# Mutating a minibinder against an Actinoplanes sterol-binding domain

The target is a sterol-binding domain-containing protein from Actinoplanes.

Target sequence: MFTDVDPADLEPREFAELLRRTPVAELRSAMAGPHRRTVLDGIFTRMPGLLRRDRAGTLAAVIHWCVGGRPDGGADTYELVVADGVCTLSDRPRHQPRLTLSLGAMELLDLIAGRSSPVSMLVLGRMKARGDMALTVRVPSLFEIPKP

Starting binder: NNLTKEEEEAIIKFFEAAFEFAKTPEAKNAEDLDEAAKKFIVKELRKFVKDGHLSKEEFDKLANDPNFDLLFEYQLELLGLYYQIKARLAAEQ

All structures and binding outcomes here come from computation, not experiment.

## Helix 3 and its partner helices

The first variant is A37K, at a binder alanine in helix 3 that grazes target S120 and L124. With it in place, predicted binding falls sharply, and no credible complex forms. A long, charged lysine probably fits badly beside the target's leucine. The starting sequence remains the working design, which changes only when a variant improves on it.

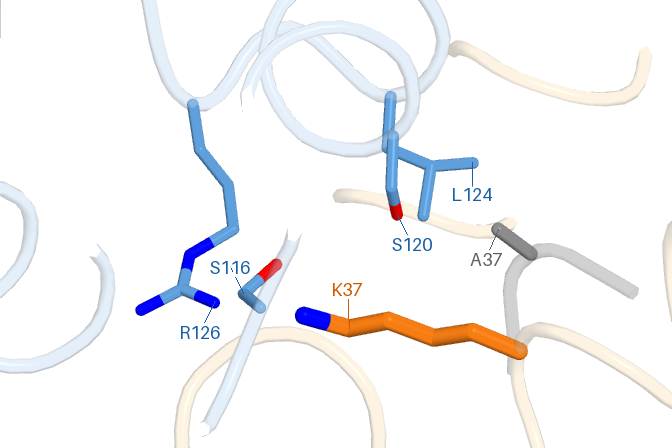
A37K near target S120 and L124, with the old side chain gray, the new one orange and target residues blue. Dashes in these pictures mark polar contacts in a single prediction; the text follows the consensus of the predictions, so the two can differ.

Next come P25D and L79H. Binder P25, in helix 2, has no lasting target contact, while L79, in helix 5, rests against target L122. Binding rises, per the model, and both mutations join the working design. D25 also makes no lasting contact, and H79 still meets L122. Elsewhere, binder A36 picks up target L124, and binder A37 and F40 pick up target V123, while binder F19 leaves target G125 and binder D34 loses a hydrogen bond to target S117. Closer seating of helix 3 may explain the gain, but neither mutation can be credited alone.

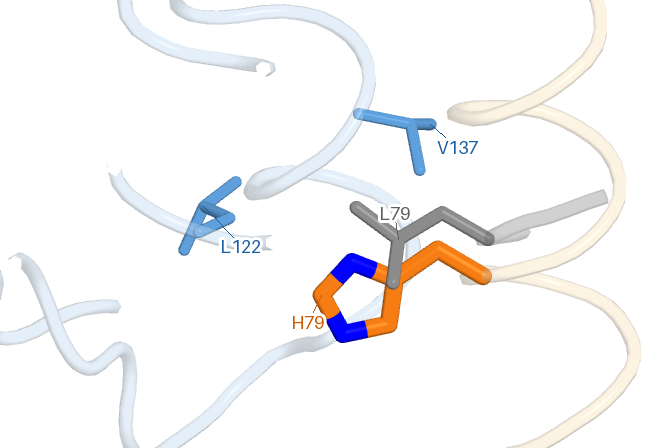
L79H beside target L122 and V137.

D34H and I41R both alter helix 3. Binder D34 touches target S116 and hydrogen bonds to target S120 and the S117 backbone; I41 brushes target V123. The pair is predicted to reduce affinity greatly, leaving no reliable binding mode. Lost hydrogen bonds, a charge beside valine, or both could be responsible.

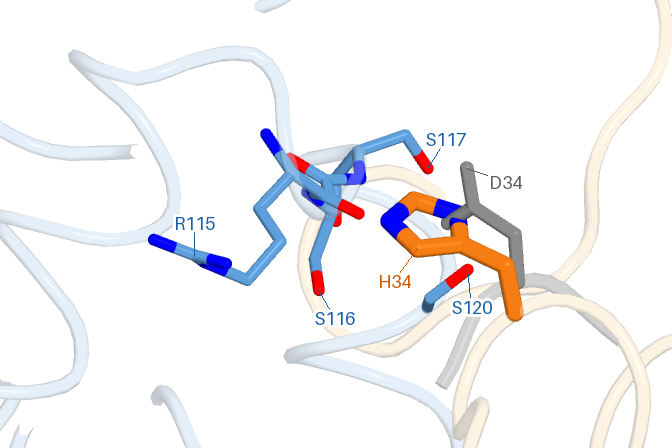
D34H overlaid on the earlier pose, near target S116, S117 and S120.

F19R replaces a helix 1 phenylalanine that now has no consistent target contact. In silico, it should raise affinity, so it is carried forward. The arginine has no consistent partner here either, so the contacts do not explain the gain.

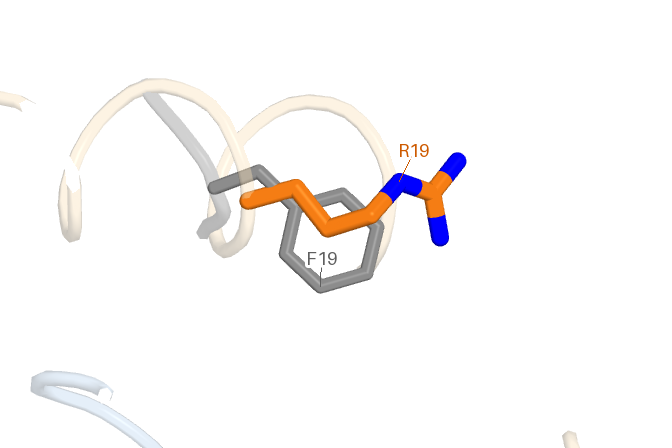
F19R, with no target residue close enough to draw.

## Helices 1 and 5 along the hydrophobic surface

A18L and G80F enlarge two small binder residues, which lightly touch target V123 and V137, respectively. With both in place, modelled binding falls steeply and the binder finds no dependable placement. Crowding is plausible at either site.

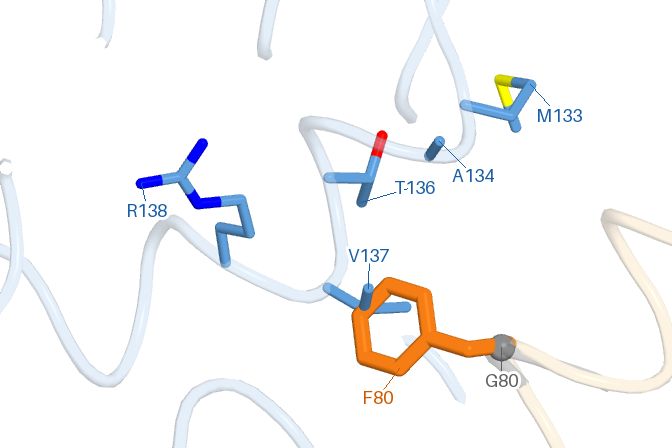
G80F overlaid on the earlier pose, near target M133, T136 and V137.

L76M changes a helix 5 leucine lying against target V119 and V137. Binding holds about steady, per the model, and the working design keeps leucine. Methionine retains both contacts and adds target L122, suggesting that a flexible hydrophobic chain can do the same job.

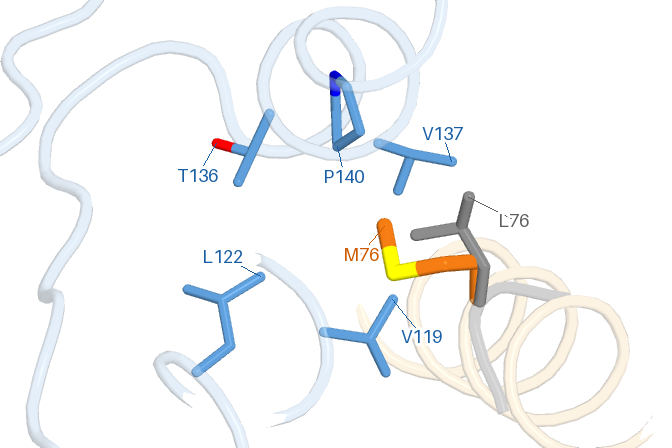
L76M among target V119, L122 and V137.

Now A18L comes alone, replacing the alanine that skims target V123. It is predicted to reduce affinity severely. Leucine only brushes target V123 and L124, and the binder shifts. Binder L33 and D34 gain contacts around target S117 and S120, but binder A27, K28 and A30 lose their backbone hydrogen bonds with target R126. The added bulk seems to lever the binder out of position. This mutation could therefore account for the earlier pair's result, leaving the effect of G80F unknown.

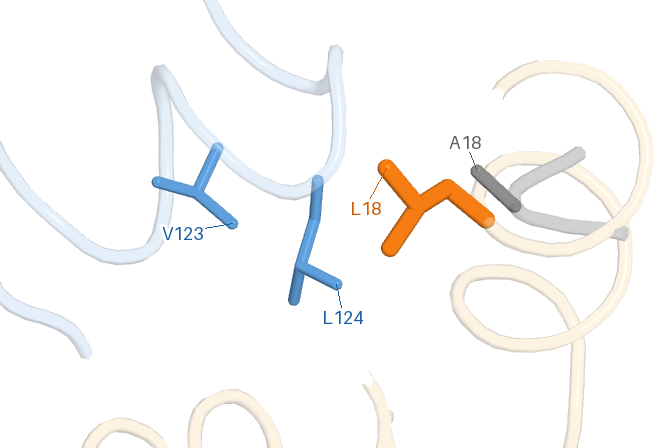
A18L near target V123 and L124, with the old binder overlaid on the new pose.

A22M arrives with A30V. Binder A22 sits at the edge of target V123, L124 and G125, while A30, in a binder loop, makes a backbone hydrogen bond with target R126. In silico, the pair should lower affinity drastically. No convincing complex emerges, perhaps because one or both larger side chains prevent a close backbone approach.

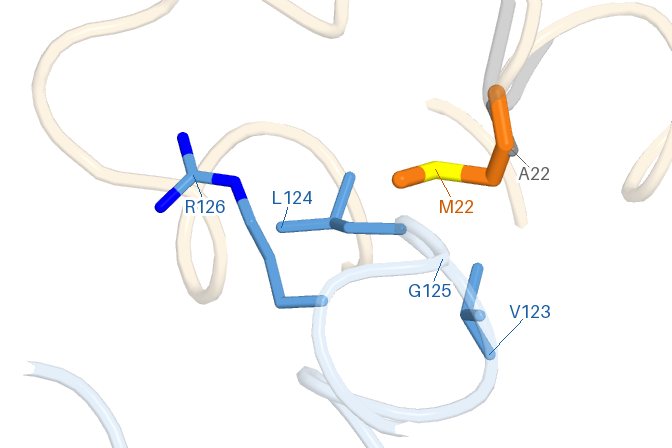
A22M overlaid on the earlier pose, near target V123, L124, G125 and R126.

L76I revisits the binder leucine on target V119 and V137. With isoleucine in place, predicted binding falls. The partners are unchanged, so they offer no direct explanation. Since methionine is tolerated, branching next to the backbone may suit this helical site less well.

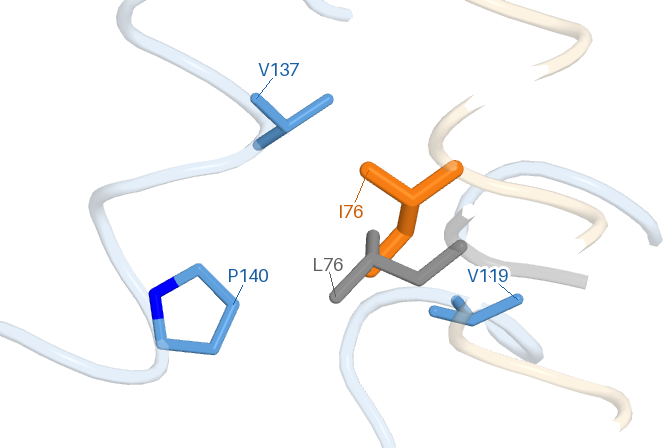
L76I beside target V119, V137 and P140.

A22E changes only the binder alanine bordering target V123, L124 and G125. Modelled binding drops heavily, with no trustworthy docking arrangement. Glutamate brings bulk and charge to a largely nonpolar spot. Limited room would also fit the variant containing A22M.

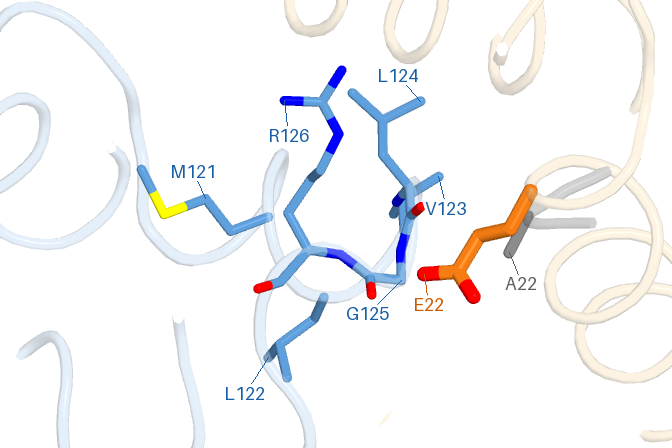
A22E overlaid on the earlier pose, near target V123, L124 and G125.

## Contacts from helices 3 and 5

D34Q replaces the binder aspartate that hydrogen bonds to target S120 and the S117 backbone. Compared with the working design, it is predicted to bind far more weakly, and no well-defined complex remains. Glutamine can hydrogen bond too, but it is longer and neutral. Together with the variant containing D34H, this suggests that a short carboxylate matters.

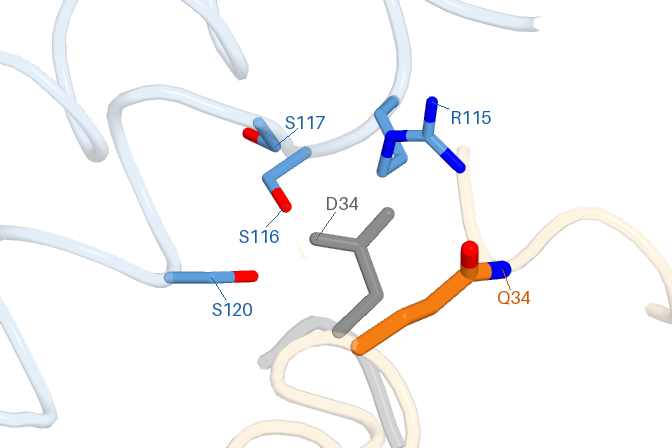
D34Q overlaid on the earlier pose, near target S116, S117 and S120.

H79L puts leucine back where the binder's histidine now only grazes target L122, V123 and V137. In silico, it should raise affinity, and it enters the working design. Leucine settles against L122 and V137, probably matching these nonpolar partners better. Binder F15 and A18 now engage target V123, and binder R19 meets target G125. Binder K28 and A30 lose their backbone bonds with target R126, so those appear dispensable, and binder L33 leaves target M121. The result hints that P25D drove the earlier paired gain, although F19R has since changed the background.

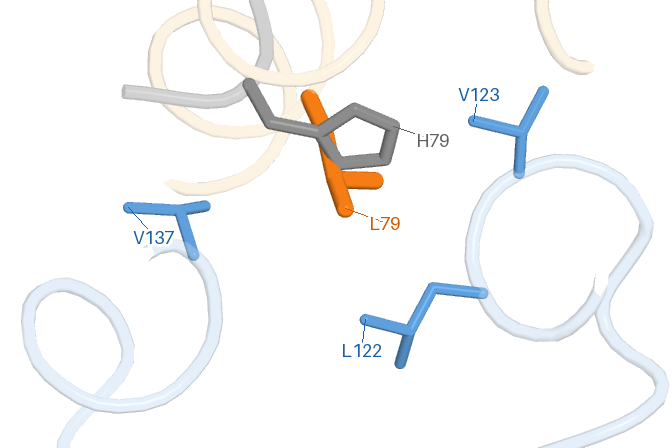
H79L beside target L122, V123 and V137.

Q75D alters a helix 5 glutamine resting on target V119 and V123. With aspartate there, computed binding plunges and the binder has no reliable position. The likely problem is burying a charge against valines, which cannot replace the water it loses.

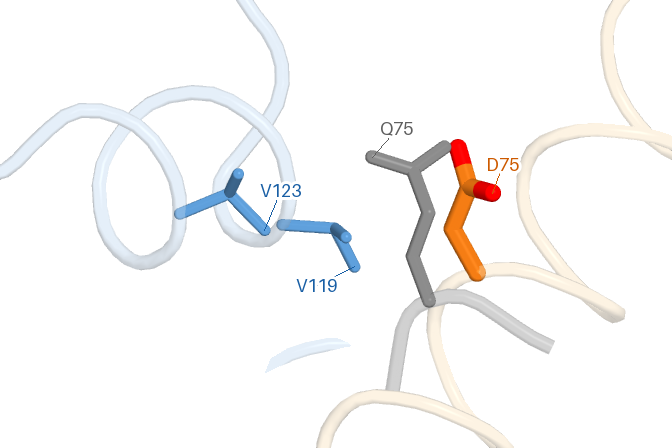
Q75D near target V119 and V123.

F72H and Y83I change two helix 5 aromatics. F72 contacts target S117 and V119, and Y83 covers target M133, T136 and V137. Binding drops sharply, per the model. H72 keeps only V119, I83 loses V137, and binder L76 and L79 also lose V137. The smaller side chains probably loosen this helix's packing, though their effects cannot be separated.

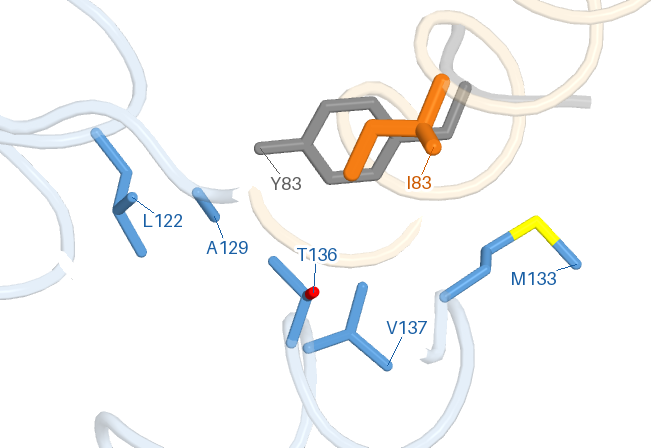
Y83I near target M133, T136 and V137.

L33R replaces a helix 3 leucine that nestles against target S116, L124 and R126 and shares a backbone-to-backbone hydrogen bond with target R115. It is predicted to reduce affinity greatly. Arginine forms a salt bridge with target D110 but lies near the positive R126. Binder A22, F72 and Q75 also lose contacts with target R126, S117 and V123, respectively. Repulsion and lost packing apparently outweigh the salt bridge.

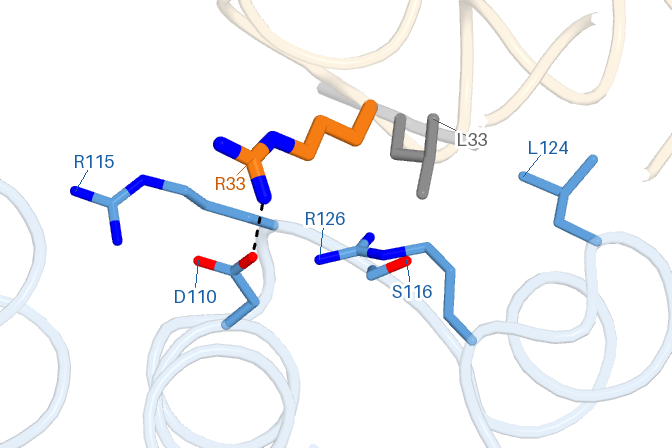
L33R among target D110, R115, L124 and R126.

## The whole interface

The best design carries F19R and P25D, with the original leucine at position 79. Its modelled interface is confident, and it is predicted to bind far better than the start.

Final binder: NNLTKEEEEAIIKFFEAAREFAKTDEAKNAEDLDEAAKKFIVKELRKFVKDGHLSKEEFDKLANDPNFDLLFEYQLELLGLYYQIKARLAAEQ

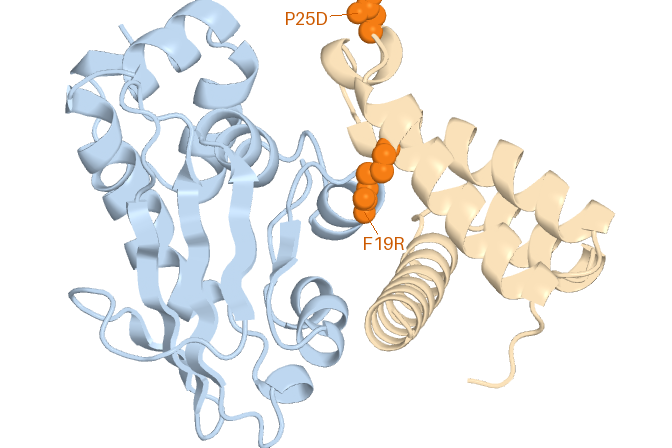
The final complex, with the target pale blue, the binder pale orange and side chains that differ from the start as orange spheres.

The predictions favor uncharged packing over target V119, L122, V123, M133 and V137. Binder helix 5 supplies it through aromatics at 72 and 83, glutamine at 75, leucine or methionine at 76, and leucine at 79. On helix 1, binder F15 and F21 cover target V123 and L124, with small alanines preferred at 18 and 22. In the final model, binder R19 hydrogen bonds to the backbone of target V123.

On helix 3, the models favor leucine at 33, alanine at 37 and aspartate at 34. That aspartate hydrogen bonds to target S117 and S120 and, like binder D32, forms a salt bridge with target K147.

The predictions argue against bulk at binder 18 or 22, charge at 22, 33, 37 or 75, isoleucine at 76, replacing D34, and shrinking F72 and Y83 together.